Side-chain replacements in a minibinder against a transketolase C-terminal domain-containing protein

The site on this Acidobacteriota protein sets nonpolar side chains beside exposed strand backbone and acidic loops. A binder has to cover the nonpolar surface while finding partners for the polar groups that it takes out of water. Binding has not been measured, and all structures and outcomes here are computational predictions.

Target sequence: MRYPRGNGVGVSVDREPELLEIGKGEILCDGGEIAIVAYGSMVPPSLAAAEHLAKEQIETTVVNARFVKPLDAPLLLALARTKRLIVTVEEAYLAGGFGSAVLELLEENGLQDKVRVVRMGIPDRLITHGDAKLLLAKYGLDADGIYNRVKESIDVLDERRTKPQRVIT

Starting minibinder, 82 residues: SRREEEYYRELRRFVEEFRRGRGREAAREFARRLRERGFEAPVYLIASLSFRRLRELVERDPEKFLEKRRREFRKLYPDYEQ

The predicted pose of the binder on its target:
């Protein structure tokens, strides 16, 4: 039954208004220095990736952005100031997408060098009309792909912060 | 720092009130008290936790919750001295 606006209603969407307002993101997992920010169909695989990472003692914050527009700017800016890595995950083209909007927000607020942002999504030039699951797997837009991308990104960050890059001579 | 101790005092008060069963009311009052003191960014990080997740964190291991929030505060306001 759809929730009606009057008497005889089912479960009201206003049950927790302070935490679920329009344009507000939701933190589903409270992690450490790493955040995965996803919306829509990418939320479940992001949660699965976070569970996998947690078994390796990597506690990740998982955020359901809920709405691509408007961005939850106060939340995203607070994440950028407290995290070393933000991975955005979207089942959409990267160009002009959610991750791009996040990058623009951070740059406009002088935070572009404060946190590493890695964007996961569909490259513009690789449009296919095939099976959606095969497309998602191809671009790593599933639990395993998200897990791997986070691990790779952490490794890059750790090498840059703990020792010099290898010199190629 | 004095500002970090103000934050921590309000944070502990919130945890105590939350664990006494004042869930949403405790969260609303906590957000109000932090905003009055100029601590806007911490409000967004804590208030964005789902209510279910927030309850689990506070009830299961309140000391870990408090420690994590203090670390976040230091990252948000690095200019404050200890």
């Amino acid at each position: 039954m759809r929730y009606p606006r009057g008497n005889g209603v089912g479960v009201s969407v206003d049950r927790e208004p302070e935490l679920l307002e329009i344009g507000k993101g939701e933190i589903l997992c409270d992690g450490g220095e790493i955040a995965i920010v996803a919306y829509g169909s990418m939320v479940p695989p992001s949660l699965a990736a976070a569970e996998h990472l947690a078994k390796e003692q990597i506690e990740t914050t998982v955020v359901n952005a809920r709405f691509v527009k408007p961005l939850d700017a106060p939340l995203l800016l607070a994440l950028a100031r407290t995290k070393r890595l933000i991975v955005t995950v979207e089942e959409a083209y990267l160009a002009g997408g959610f991750g791009s909007a996040v990058l623009e927000l951070l740059e406009e607020n002088g935070l572009q060098d404060k946190v590493r942002v890695v964007r996961m999504g569909i490259p513009d030039r690789l449009i296919t009309h095939g099976d959606a699951k095969l497309l998602l797997a191809k671009y790593g837009l599933d639990a395993d792909g998200i897990y791997n991308r986070v691990k790779e990104s952490i490794d890059v960050l750790d090498e840059r912060r703990t020792k010099p890059q290898r010199v190629i001579t | 720092s004095r500002r970090e101790e103000e934050y921590y005092r309000e944070l502990r008060r919130f945890v105590e009130e939350f664990r006494r069963g004042r869930g949403r009311e405790a969260a609303r009052e906590f957000a109000r008290r932090l905003r009055e003191r100029g601590f806007e960014a911490p409000v967004y990080l804590i208030a964005s936790l789902s209510f279910r997740r927030l309850r689990e964190l506070v009830e299961r291991d309140p000391e870990k919750f408090l420690e994590k929030r203090r670390r976040e505060f230091r990252k948000l306001y690095p200019d404050y001295e200890q």

At the start, Y44, L45 and S48 in binder helix 3 cover target I27, P74, L75, A78 and L79. The backbone of binder S48 and the side chain of binder R53 hydrogen-bond to the target strand at I27 and L28, while binder helix 5 faces target D30, G31, R81 and T82. Each mutant is made from, and compared with, the best design so far, called the template.

Mutant 1. With L to I at position 49 and F to W at position 51, the binder is predicted to underperform the template. In the loop after helix 3, I49 keeps leucine's contact with target I27 but not with D30. In helix 4, W51 lies against target L20 instead of E16 and L19. The binder shifts, losing hydrogen bonds to target L28 and G31 and the salt bridge from its K68 to target D30, which may explain the decline.

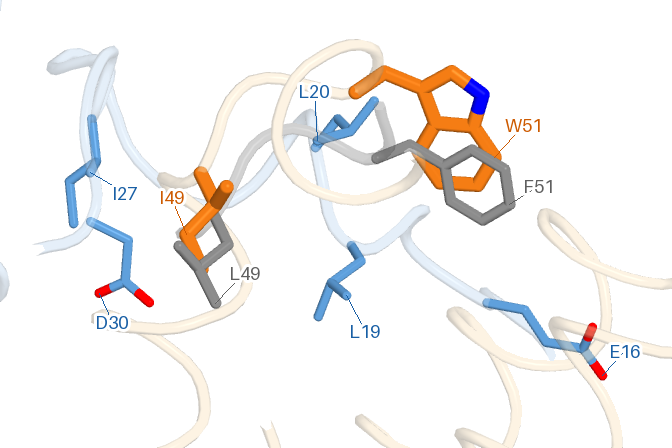
L to I at position 49 and F to W at position 51 near target E16, L19, L20, I27 and D30, with old side chains gray, new ones orange and target residues blue. These views use one predicted model apiece and draw its polar contacts as dashes; the description keeps to bonds found in a majority of the models.

Mutant 2. A to Y at position 41 with L to Y at position 57 seems to diminish predicted affinity sharply. Binder A41 in helix 3 only grazes target A78 and R81, and L57 in helix 4 rests on target D30. The mutant cannot be placed reliably, perhaps because one or both rings lack room.

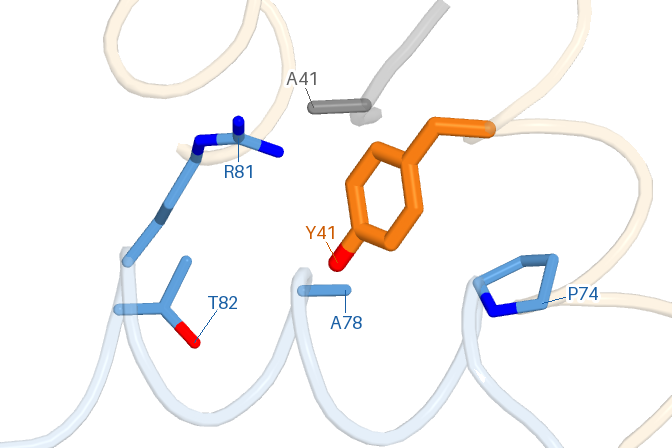
A to Y at position 41, with target P74, A78, R81 and T82.

Mutant 3. When K to R at position 68 and D to E at position 79 enter the binder, predicted affinity rises. In helix 5, R68 keeps lysine's hydrogen bonds to the backbone of target D30 and G31 and its salt bridge to D30, and adds a bridge to target E59. The pose shifts, bringing binder E72 against target T82. Arginine's broad guanidinium group plausibly helps by spanning both acids, although a contribution from loop position 79, which makes no lasting contact, cannot be excluded. This mutant becomes the template.

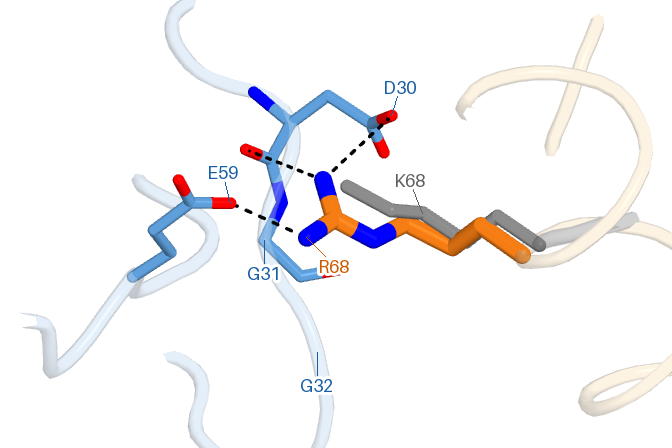
K to R at position 68, with target D30, G31, G32 and E59.

Mutant 4. As long as R to P at position 24 and V to F at position 43 are both included, the binder is expected to fall far behind the template. Binder R24 has no persistent target contact, V43 merely brushes target I22, and the mutant finds no dependable placement. Proline may disrupt helix 2, or phenylalanine may crowd the surroundings of helix 3.

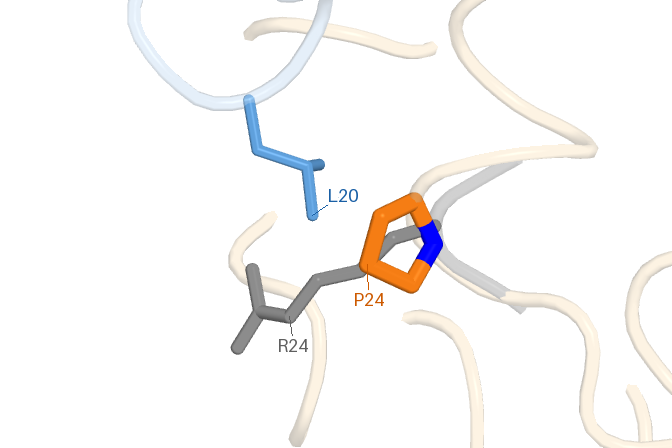
R to P at position 24, overlaid on the template's pose, with target L20.

Mutant 5. S to D at position 48 with R to N at position 53 appears to reduce computed affinity greatly. Binder S48 sits against target I27 and L75, while R53 lies on target L28 and hydrogen-bonds to its backbone. The mutant's binding mode is uncertain. Aspartate would bring charge to a nonpolar patch, and asparagine may be too short to reach the strand.

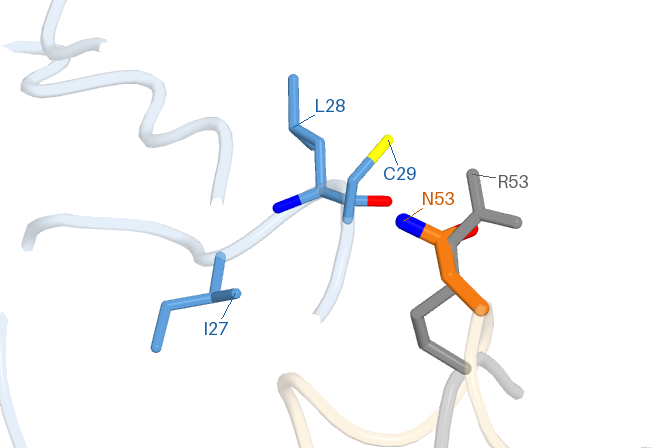
R to N at position 53, overlaid on the template's pose, with target I27, L28 and C29.

Mutant 6. When R to I at position 24 and R to F at position 68 are introduced, predicted affinity falls steeply. No convincing complex forms in the model. Position 24 has no regular target partner to lose, but phenylalanine cannot reproduce the polar bonds from binder R68 to target D30, G31 and E59, making it the likelier cause.

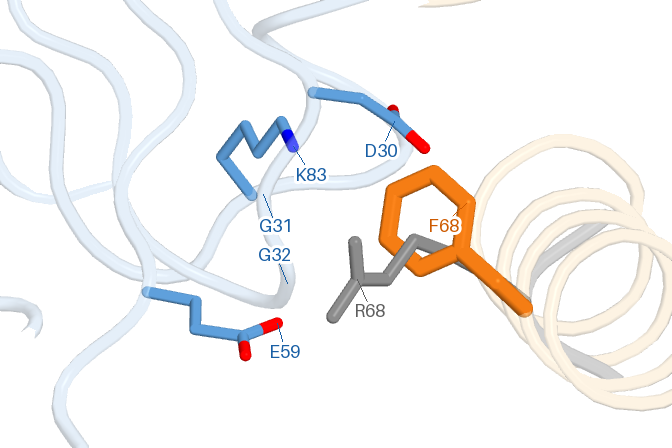
R to F at position 68, overlaid on the template's pose, with target D30, G31, E59 and K83.

Mutant 7. With Y to W at position 44 and L to I at position 45, the binder is predicted to trail the template by a wide margin. W44 keeps target P74 but loses I22, and I45 keeps target A78 but loses L79. The binder moves, and its R68 gives up the hydrogen bond to target G31. Both new side chains are hydrophobic, suggesting that shape also matters on this face of helix 3.

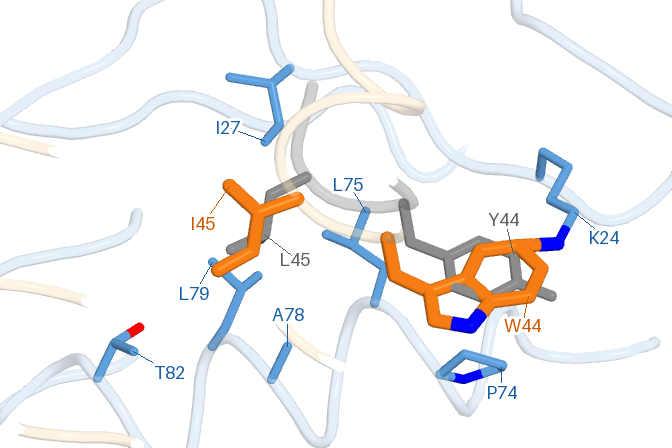
Y to W at position 44 and L to I at position 45, with target P74, L75, A78 and L79.

Mutant 8. L to I at position 54 with R to K at position 68 seems to weaken modelled binding severely. Binder L54 in helix 4 makes no lasting target contact, whereas R68 bridges target D30 and E59. The mutant has no reliable pose. Since lysine engages target D30 in the starting design, the contacts do not fully explain this loss, and β-branched isoleucine may also disturb the binder's fold.

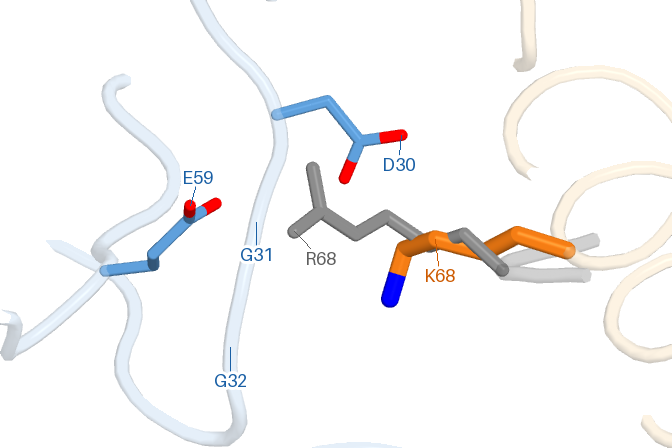
R to K at position 68, with target D30, G31, G32 and E59.

Mutant 9. When the binder receives R to I at position 28 and R to Y at position 68, computed affinity drops sharply. Binder R28 in helix 2 has no consistent partner in this template, and the mutant's placement is unresolved. Tyrosine can donate a hydrogen bond but lacks the positive charge that target D30 and E59 probably favor.

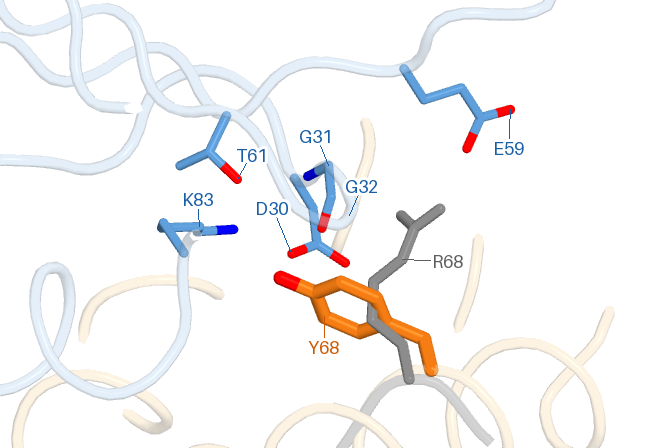
R to Y at position 68, overlaid on the template's pose, with target D30, G31, E59 and T61.

Mutant 10. As long as it carries L to R at position 45 and E to D at position 72, the binder is expected to underperform the template greatly. Binder L45 covers target A78 and L79, and E72 leans on target T82. No trustworthy pose emerges. Arginine probably suits the nonpolar patch poorly, while aspartate shortens position 72 without removing its negative charge near target D30.

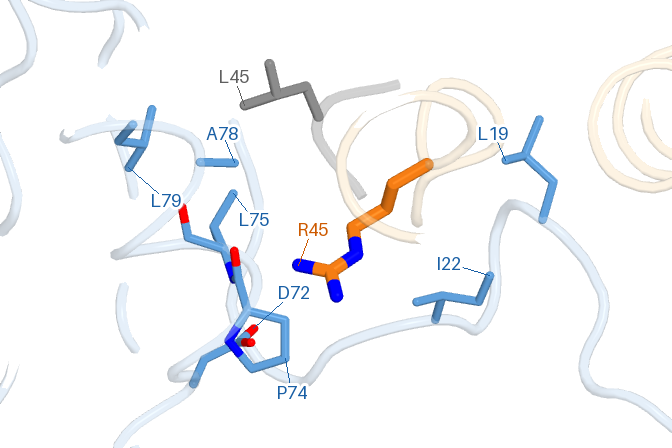
L to R at position 45, overlaid on the template's pose, with target P74, L75, A78 and L79.

Mutant 11. Y to A at position 44 with K to L at position 75 seems to enhance predicted affinity. A44 still touches target P74 but no longer I22. In helix 5, binder L75 rests on target T82 without lysine's hydrogen bond to that residue's backbone. These losses do not explain the gain, though the pose shifts and a smaller residue 44 may let the binder settle better. Both replacements join the template.

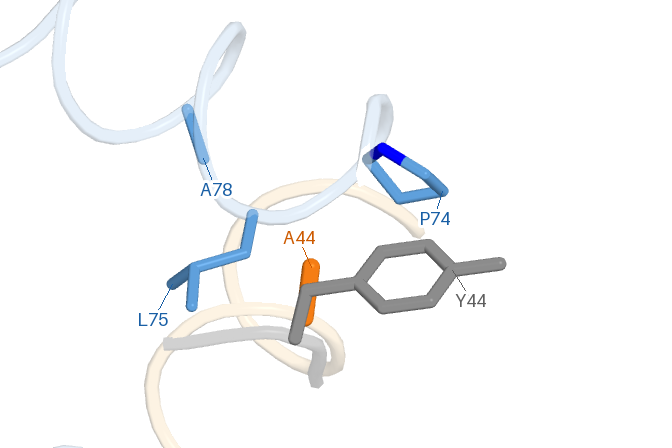
Y to A at position 44, with the earlier binder overlaid on the new pose beside target P74, L75 and A78.

Mutant 12. When R to F at position 55 and R to Q at position 68 are put into the binder, predicted affinity falls a long way. Position 55 in helix 4 has no stable target contact either way. In the shifted pose, neutral Q68 only skims target D30, where arginine forms a backbone hydrogen bond and salt bridges to both D30 and E59. Losing these is the probable cause.

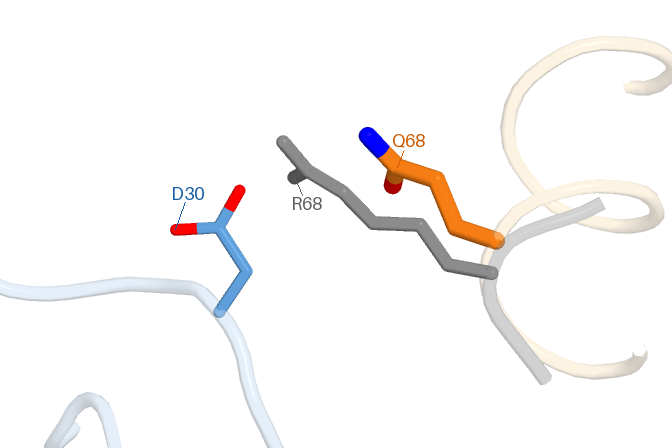
R to Q at position 68, with the earlier binder overlaid on the new pose beside target D30.

Mutant 13. With A to I at position 47 and E to K at position 72, the binder is predicted to lag far behind the template. Binder A47 in helix 3 just reaches target L20, and E72 touches target T82 near the like-charged D30. The mutant cannot be positioned with confidence. Lysine might relieve that repulsion, but isoleucine's bulk, or more positive charge beside binder R68 and R69, may outweigh any benefit.

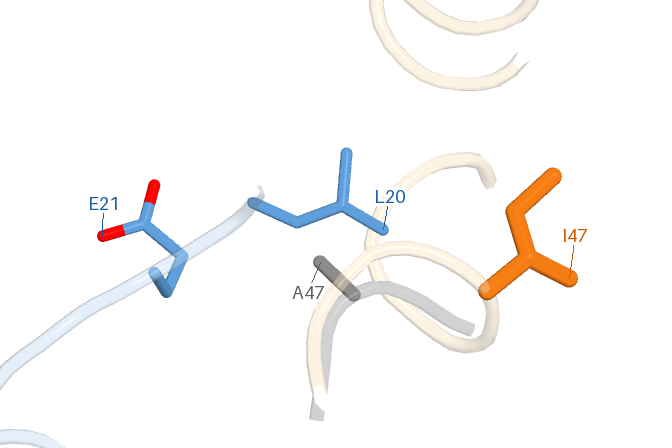
A to I at position 47, overlaid on the template's pose, with target L20 and E21.

Mutant 14. Y to D at position 8 with L to I at position 49 appears to improve computed affinity. Position 8 in helix 1 has no lasting target contact, and leucine and isoleucine at 49 both rest on target I27, so the contacts offer no explanation. I49 also occurs in the unfavorable mutant 1, suggesting that the accompanying replacement or the template makes the difference. Both replacements are carried forward.

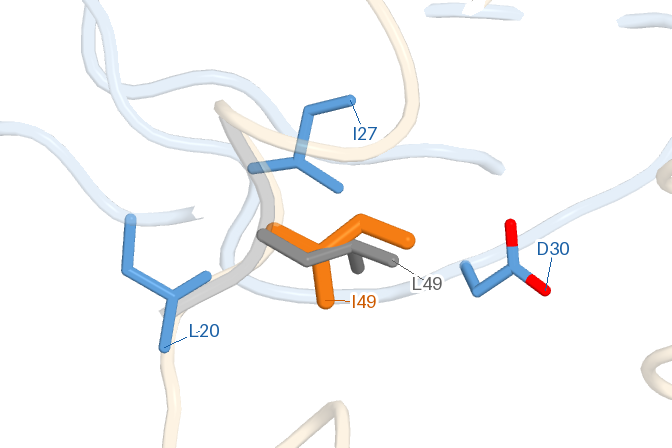
L to I at position 49, with target L20, I27 and D30.

Mutant 15. When F to L at position 14 and F to L at position 51 are introduced, predicted affinity holds about level. Position 14 in helix 1 makes no regular target contact before or after, and neither does F51 in this template. L51 meets target E16, and binder R24 gains a salt bridge to it, but binder S50 loses its contact with target E26 and its backbone hydrogen bond to target I27. These changes may cancel, and the template is retained.

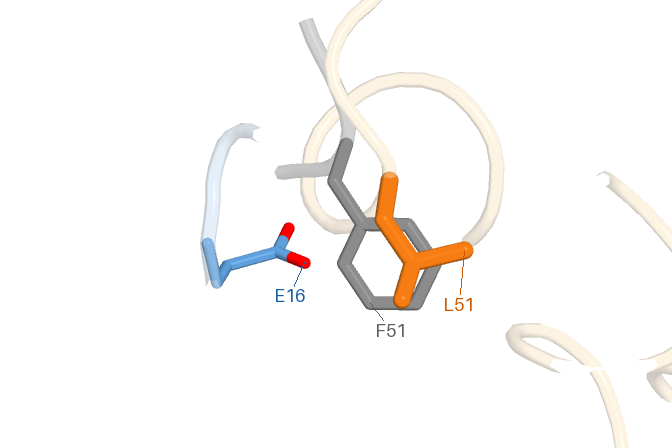
F to L at position 51, with the earlier binder overlaid on the new pose beside target E16.

The best design is mutant 14, which carries D8, A44, I49, R68, L75 and E79. Its interface is modelled with confidence, and it is predicted to bind far better than the starting design.

Final sequence: SRREEEYDRELRRFVEEFRRGRGREAAREFARRLRERGFEAPVALIASISFRRLRELVERDPEKFLERRRREFRLLYPEYEQ

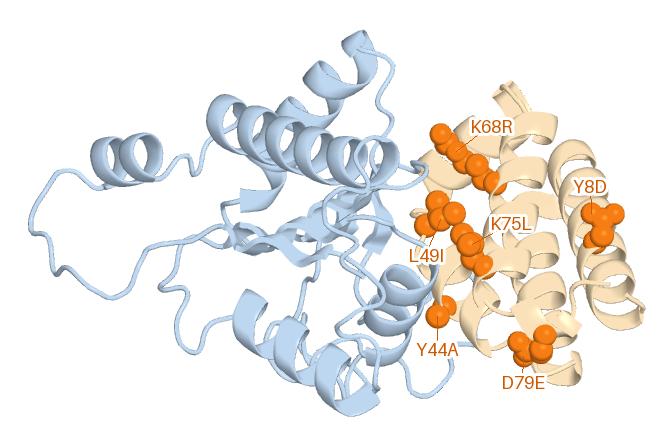
The final complex, with the target pale blue, the binder pale orange and side chains that differ from the start as orange spheres.

At the target's acidic loops, the predictions favor arginine at binder position 68, spanning target D30 and E59. Every mutant that replaces it fares far worse, although each also carries another change. In the final model, binder R69 also pairs with target D30, binder K64 with target E59, and binder R28 with target E16 and E18. Along the strand, the favored arrangement has binder S48 and S50 bonding backbone to backbone with target I27, an aliphatic residue 49 resting on it, and binder R53 reaching the backbone of target L28.

Against the target helix from P74 to T82, the predictions favor a small residue at binder position 44 and leucines at 45, 75 and 76. With the caution that replacements come in pairs, they argue against added bulk at binder positions 41, 43, 44, 47 and 57, charge at 45 or 48, a shorter side chain at 53, aspartate or lysine at 72, and proline in helix 2.